The starting design is a 94-residue minibinder that lays its first two helices against a largely helical face of its target, the co-chaperone HscB homolog from Cellvibrionales. The structures and binding effects described here, however plausible, are computed predictions rather than measurements.

Target sequence: MKNIEFSCDYFELFGLPVSYEIDLALLERRYQELQLKFHPDRHMRSTPQEQLLAVQYVSLINQAYTELKSTLSRARYLLSLQDKNYLNDSYTLHDPAFLMEQIEFRDELAEVSKSTNFCVARAELNQRVEERYEETKNTFKNYFNQHNFEVAAEALAKMQFLDKFLTELTQLNEELENFN

Starting sequence: MSEERLERIFRRSVEDYLELLRIALKSGGELDPANLKVAKKARKMMIKRFKELSKEERIELAKETIEQLKEIAEENPENKEEIEEAIKKLEKLL

Structure prediction before any mutation:
């Protein structure tokens, strides 16, 4: 059994090239193969140390899968492989036009919540913010592929703002479905 | 239900304003004028929305926001005057 080193990157763990664009079906298949290989039932007769290592590998496999599956976390992970300073708190977003757009989205949400047709209004706002997220994601991809990591890091910061807003829209909808 | 939604959204507007203010203050210890203008616009819109709340809710939220602004002023003494201006505008809601 080849040793899985805790210092290997998550792409290497799944046998994938280091890239923003990945084959999600292949990622899913490799994930399930590793889960079966290191499942505790497969190691019932192993030594206690071998059983502990199998549990640790499953935990690492789950963490790596979660990190690579999400477009936001994958982008963060890729930049961290280049230089963790791109994720530093000192990297400040300097795009007032983007920030103004976020304020406008927030103001629109206030009107949506007062609408007699909340579900439709929420879905329309959600679609527009998702389109902005997709545009920003493509900007990240293009500049990361060109090795322009400063612009890619700015795009990542924008993706984080947009993802937070989308999460709030999803939570708001779920609260309505679960209320009563 | 929509009343609970509005209160949650307005609390998020406070969080957004405070985040924007911190972004403007963190540019190497100097105020970023363009980002500060955005933060001030966010504050103006936030205050306009507070007036849609009941008097009790408006006062509670304004007090909470003022307390958080005081914390930011302690963290950013070089920019205390700018933050005190924001506090004065919110105190008018009390």
């Amino acid at each position: 059994m080849k040793n899985i080193e805790f210092s290997c990157d998550y792409f290497e763990l799944f046998g994938l090239p280091v890239s923003y664009e990945i084959d999600l079906a292949l990622l899913e298949r490799r994930y399930q193969e590793l889960q079966l290989k290191f499942h505790p039932d497969r190691h019932m007769r192993s030594t206690p140390q071998e059983q502990l290592l199998a549990v640790q590998y499953v935990s690492l496999i789950n963490q790596a899968y979660t990190e690579l599956k999400s477009t936001l976390s994958r982008a963060r992970y890729l930049l961290s492989l280049q230089d963790k300073n791109y994720l530093n708190d000192s990297y400040t977003l300097h795009d007032p036009a983007f920030l103004m757009e976020q304020i406008e989205f927030r103001d629109e949400l206030a009107e949506v919540s007062k609408s007699t047709n909340f579900c439709v209004a929420r879905a329309e706002l959600n679609q527009r913010v998702e389109e902005r997220y997709e545009e920003t994601k493509n900007t990240f991809k293009n500049y990361f592929n060109q090795h322009n990591f400063e612009v890619a890091a700015e795009a990542l910061a924008k993706m984080q703002f947009l993802d937070k807003f989308l999460t709030e829209l999803t939570q708001l909808n779920e609260e309505l479905e679960n209320f009563n | 239900m929509s009343e609970e939604r509005l209160e949650r959204i307005f609390r998020r507007s406070v969080e957004d304003y405070l985040e924007l203010l911190r972004i403007a203050l963190k540019s190497g210890g100097e105020l970023d004028p363009a980002n500060l203008k955005v933060a001030k616009k966010a504050r103006k819109m936030m205050i306009k929305r507070f007036k849609e709340l009941s008097k009790e809710e408006r006062i509670e939220l304004a007090k909470e926001t003022i307390e958080q602004l005081k914390e930011i002023a302690e963290e950013n003494p070089e920019n205390k005057e700018e933050i005190e201006e924001a506090i004065k505008k919110l105190e008018k809601l009390l």

Binder helix 1 places I9, L20 and I23 along a hydrophobic strip that includes target L99, I103, L109 and F161, with salt bridges alongside. Helix 2 covers target P96, M100 and I103 and reaches the charged patch of target D107, E111 and K114. Each trial mutates the parent sequence, the best binder so far.

The first trial makes K26→H in helix 1, where the lysine only grazes target T92. The predicted interaction keeps the strength of the parent sequence. The histidine finds no lasting contact, suggesting that this peripheral position contributes little, and it is not retained.

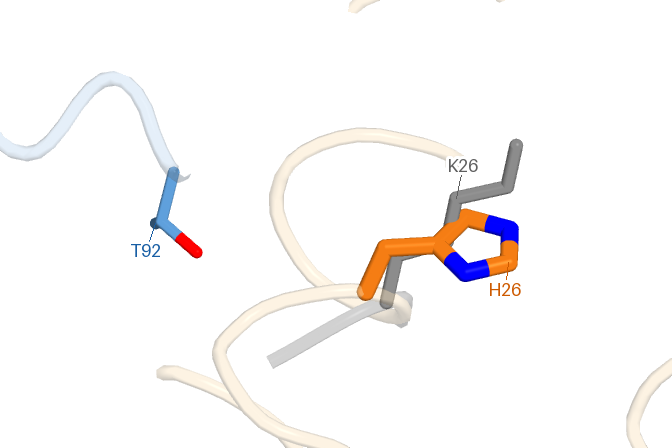
K26→H near target T92, with the old side chain gray, the new one orange and target residues blue. Throughout, dashed lines are the polar contacts of just the one model drawn; the text goes by what most predictions agree on, which may be fewer bonds.

The next trial pairs S2→A with R8→H in helix 1, where S2 brushes target S113 and R8 forms a salt bridge with target E175. The variant is modelled to bind about as tightly as the parent sequence, which stays. A2 makes no stable contact and H8 scarcely reaches E175, so the bridge appears dispensable here.

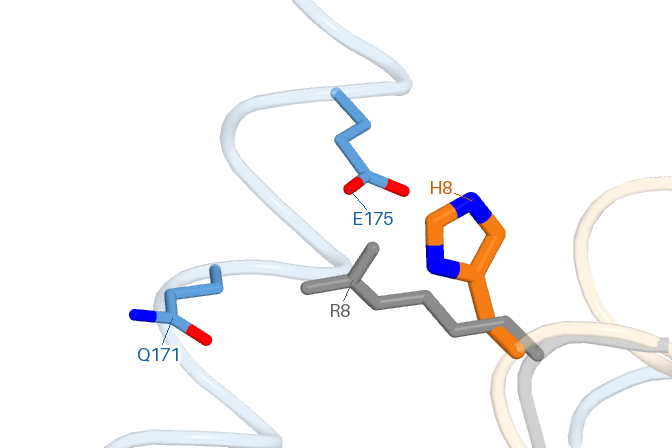
R8→H beside target Q171 and E175.

Midway along helix 1, D16→T replaces an aspartate that forms a salt bridge with target R106. The computed verdict is beneficial, and T16 is carried forward. Threonine both hydrogen-bonds to R106 and packs against it, while binder L20 gains contact with target F161. A hydroxyl combined with a methyl group may suit this partly hydrophobic setting better than a charge does.

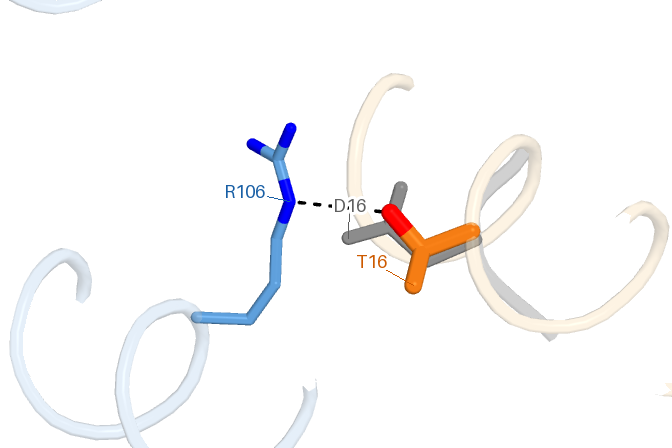
D16→T beside target R106.

One turn earlier, R12→N shortens a side chain that lies against target E168 and hydrogen-bonds to target Q171. Predicted binding holds steady, and R12 stays. The asparagine still touches E168 and now hydrogen-bonds to it, plausibly an even exchange.

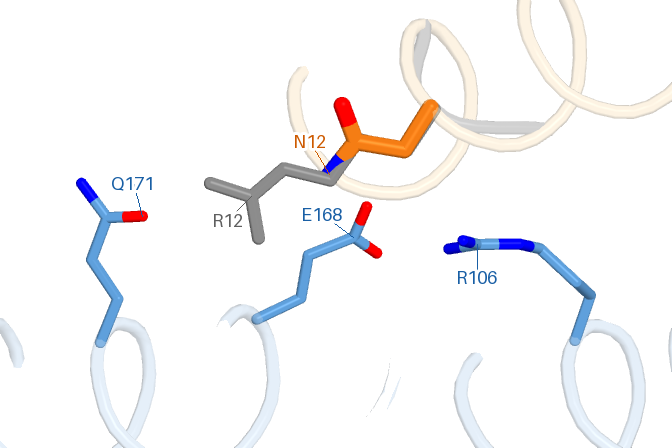
R12→N among target R106, E168 and Q171.

The mutation I23→V trims a helix 1 residue nestled among target Y91, L93, L99 and F161. The modelled interaction loses strength against the parent sequence, so I23 stays. Valine only skims target T92, L93 and L99, and is probably too short to fill the site.

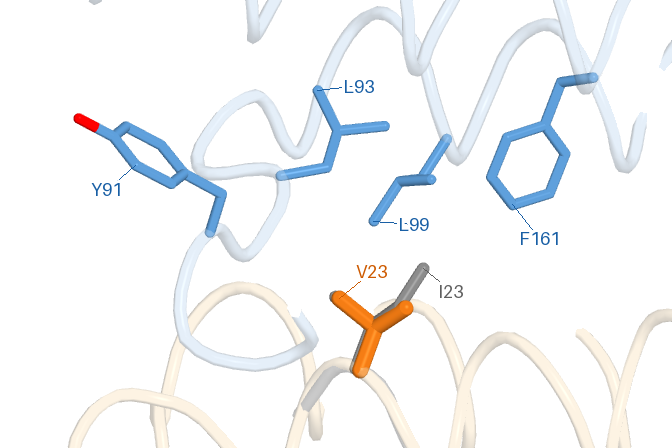
I23→V among target Y91, L93, L99 and F161.

The following trial combines R5→M in helix 1 with E52→D in helix 2. R5 touches target L172 and hydrogen-bonds to the backbone of target S113, while E52 forms a salt bridge with target K114. The result is a tighter predicted binder, and both mutations enter the parent sequence. M5 lies against target L172, E175 and L176, and D52 keeps the bridge while also packing against K114. Methionine plausibly suits the leucine surface, although neither mutation can be credited separately.

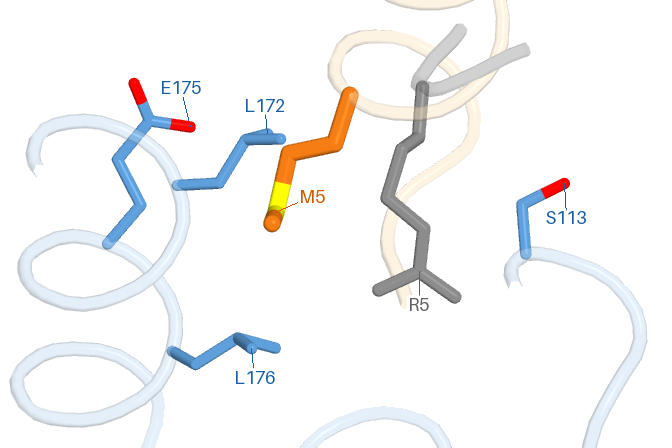
R5→M with target S113, L172, E175 and L176.

In helix 2, V38→K puts a charge where valine contacts target P96, L99 and M100. The change is computed to be detrimental and is discarded. Lysine still reaches P96 and M100 but loses L99, and the binder shifts, probably because this nonpolar patch accommodates a long, charged side chain poorly.

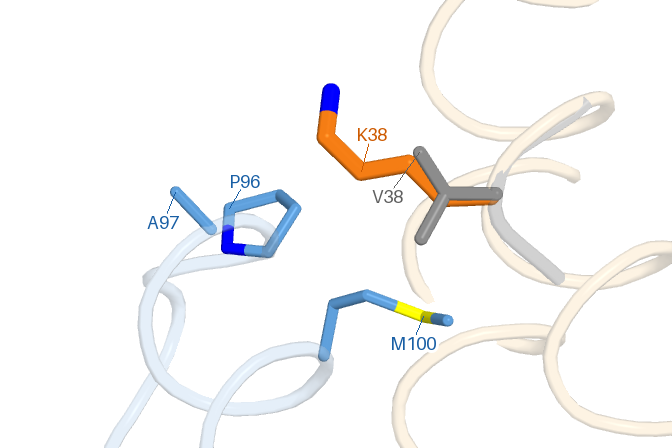
V38→K near target P96, A97 and M100, with the old binder superposed on the new pose.

Back in helix 1, L20→S replaces a leucine seated against target L99, I103 and F161. Predicted binding deteriorates, and L20 is kept. Serine makes only glancing contact with I103, and binder I23 also loses F161. A small polar group presumably leaves this hydrophobic surface poorly covered.

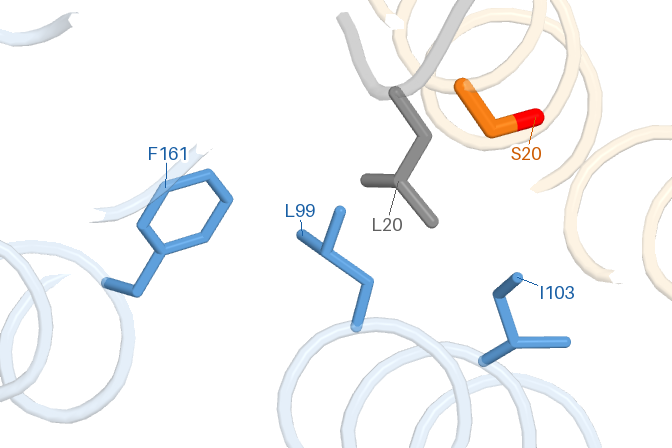
L20→S facing target L99, I103 and F161.

The next trial joins R8→N, at the salt bridge to target E175, with I23→T, at the contact with target L99 and F161. The interaction is predicted to weaken, and neither is kept. N8 has no stable partner. In a shifted pose, T23 hydrogen-bonds to the backbone of target L93 and touches target L93, H94, P96 and L99, but not F161. Since R8→H was tolerated and I23→V was not, position 23 is the likelier cause.

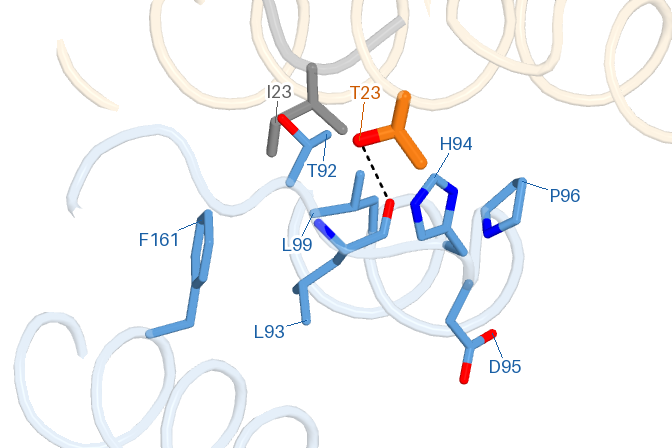
I23→T with target L93, H94, P96, L99 and F161.

The mutations I9→W and A34→F enlarge a residue on each helix: I9 contacts target L109, A110 and L172, and A34 rests on target P96. The variant is modelled as a far looser binder and is dropped. W9 reaches target L109, E168 and L172, F34 has no persistent contact, and the pose moves. Either ring may be too bulky for its site.

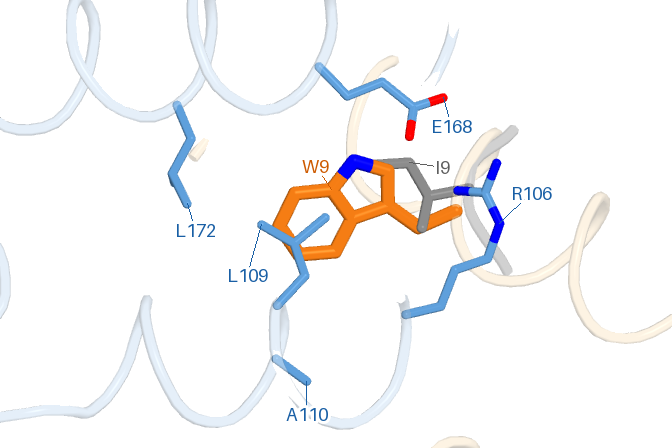
I9→W near target L109, A110, E168 and L172, with the old binder superposed on the new pose.

At the start of helix 1, S2→I alters a serine with no lasting target contact. The predicted effect is beneficial, and I2 joins the parent sequence. It packs against target F179, while binder M5 and I9 gain contact with target F118. Isoleucine apparently extends the hydrophobic interface to a ring that the alanine tried earlier was too small to reach.

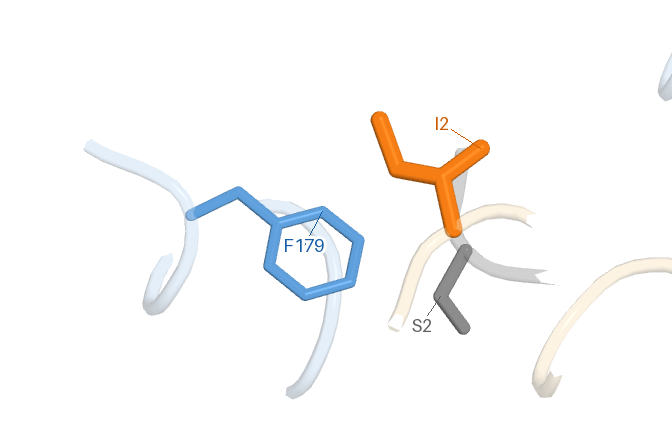
S2→I beside target F179.

R12→N then returns alongside S13→A, with R12 now forming a salt bridge to target E168 and S13 lying against target R106. Computed binding holds steady, and the parent sequence stands. N12 hydrogen-bonds to E168 and A13 preserves the R106 contact, suggesting that the serine hydroxyl is unnecessary.

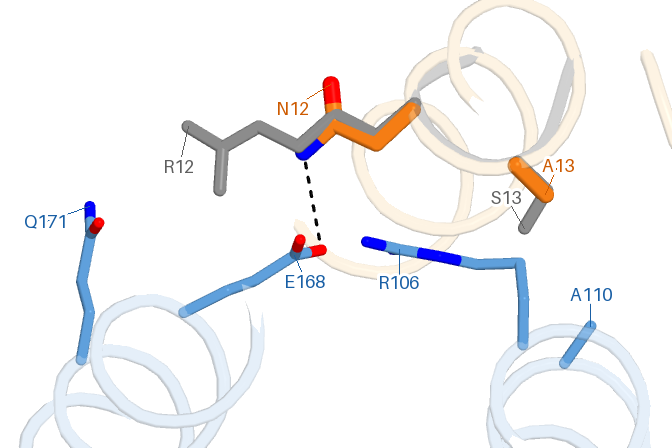
R12→N and S13→A with target R106, A110, E168 and Q171.

The mutation S13→P changes the same serine next to target R106. The predicted interaction loses much of its strength, and S13 stays. Proline makes no stable contact, and binder Y17 loses its hold on target I103, R106 and D107. Because alanine was tolerated, the likely cause is distortion of helix 1 by proline, which cannot donate a backbone hydrogen bond.

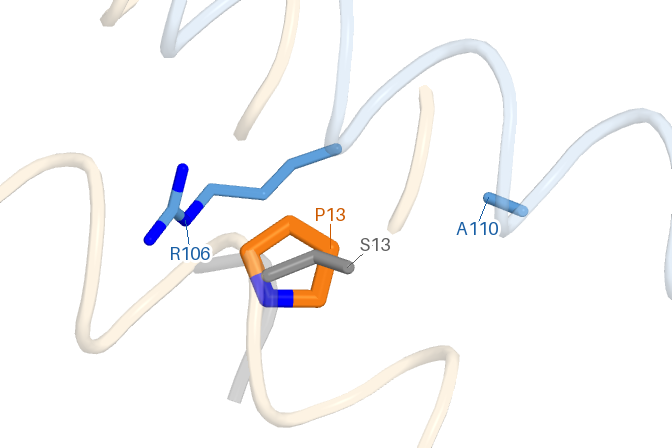
S13→P near target R106 and A110.

Another trial couples Y17→N in helix 1 with K41→D in helix 2. Y17 lies against target I103 and R106 and hydrogen-bonds to the backbone of target D107, while K41 contacts target M100 and I103. The variant is expected to bind far more loosely and is discarded. It cannot be placed reliably on the target, so no new contacts explain the result, though both shorter side chains could plausibly leave I103 uncovered.

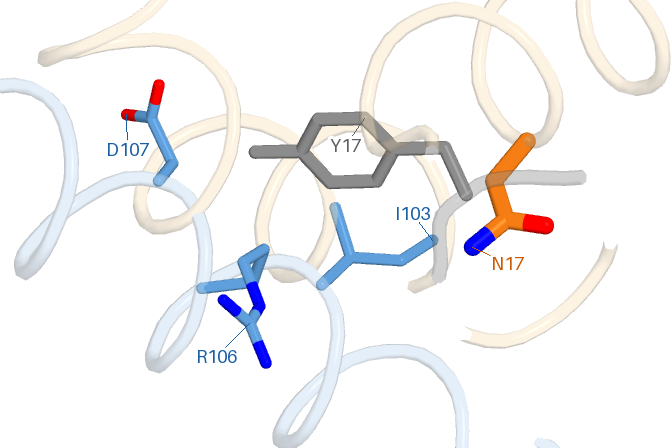
Y17→N near target I103, R106 and D107, with the variant superposed on the earlier design's pose.

The pair Y17→F and L20→I alters that tyrosine again, along with the leucine now touching target Q102, I103 and F161. The computed effect is inconsequential, and neither is adopted. F17 packs against target I103, R106 and D107 without the hydrogen bond, and I20 keeps the leucine's partners and adds target L99. Nonpolar bulk seems to be what matters at both positions.

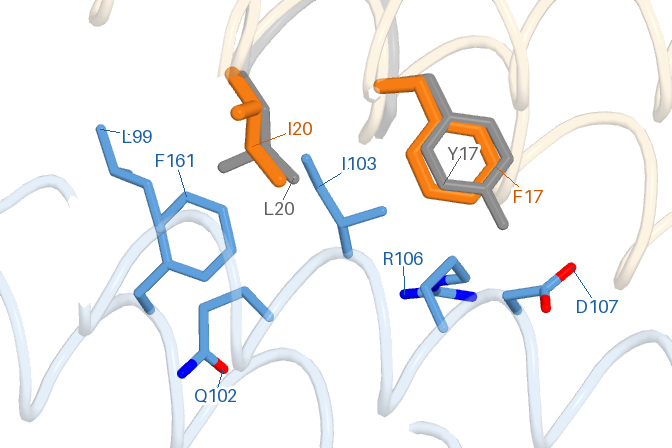
L20→I and Y17→F with target L99, Q102, I103, R106, D107 and F161.

The mutation L20→G removes that leucine's side chain, while K41→V shortens the lysine lying across target M100 and I103. Predicted binding deteriorates sharply, and both are rejected. G20 has no persistent contact, and V41 retains only M100. The earlier serine result points to lost packing at position 20, and glycine may also destabilize the helix, but V41 could contribute.

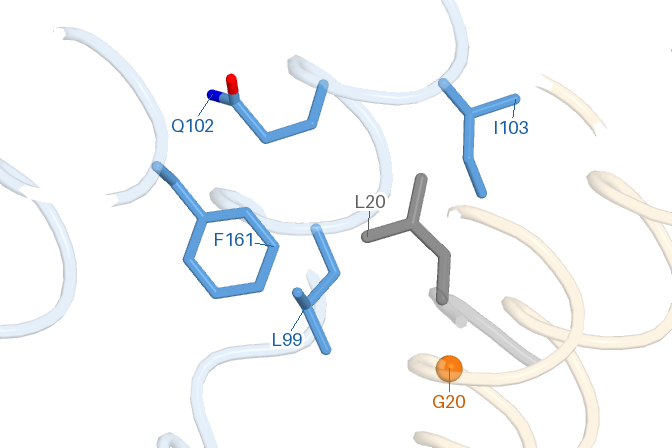
L20→G facing target L99, Q102, I103 and F161.

The best design overall carries S2→I, R5→M, D16→T and E52→D. Its interface is modelled with confidence, and it is predicted to bind far better than the starting design.

Final sequence: MIEEMLERIFRRSVETYLELLRIALKSGGELDPANLKVAKKARKMMIKRFKDLSKEERIELAKETIEQLKEIAEENPENKEEIEEAIKKLEKLL

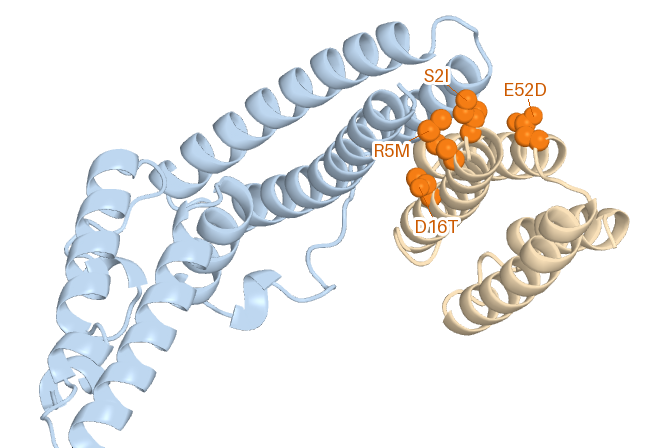
The final complex, with the target pale blue, the binder pale orange and side chains that differ from the start as orange spheres.

Against this target, the predictions favor an unbroken first helix with closely fitted hydrophobic side chains. At the centre, that means an aromatic residue at binder position 17, leucine or isoleucine at 20 and isoleucine at 23, together covering target L99, I103 and F161. They also favor threonine over aspartate at 16 and a small residue at 13, both facing target R106, and valine over lysine at 38. Nonpolar residues at 2 and 5 extend the interface toward target L172, L176 and F179, although M5 was tested only together with D52. The flanking polar contacts at binder positions 8 and 12 appear more forgiving. The predictions disfavor proline at 13, smaller side chains at 20 or 23, short polar residues at 17 and 41 together, and large rings at 9 and 34 together.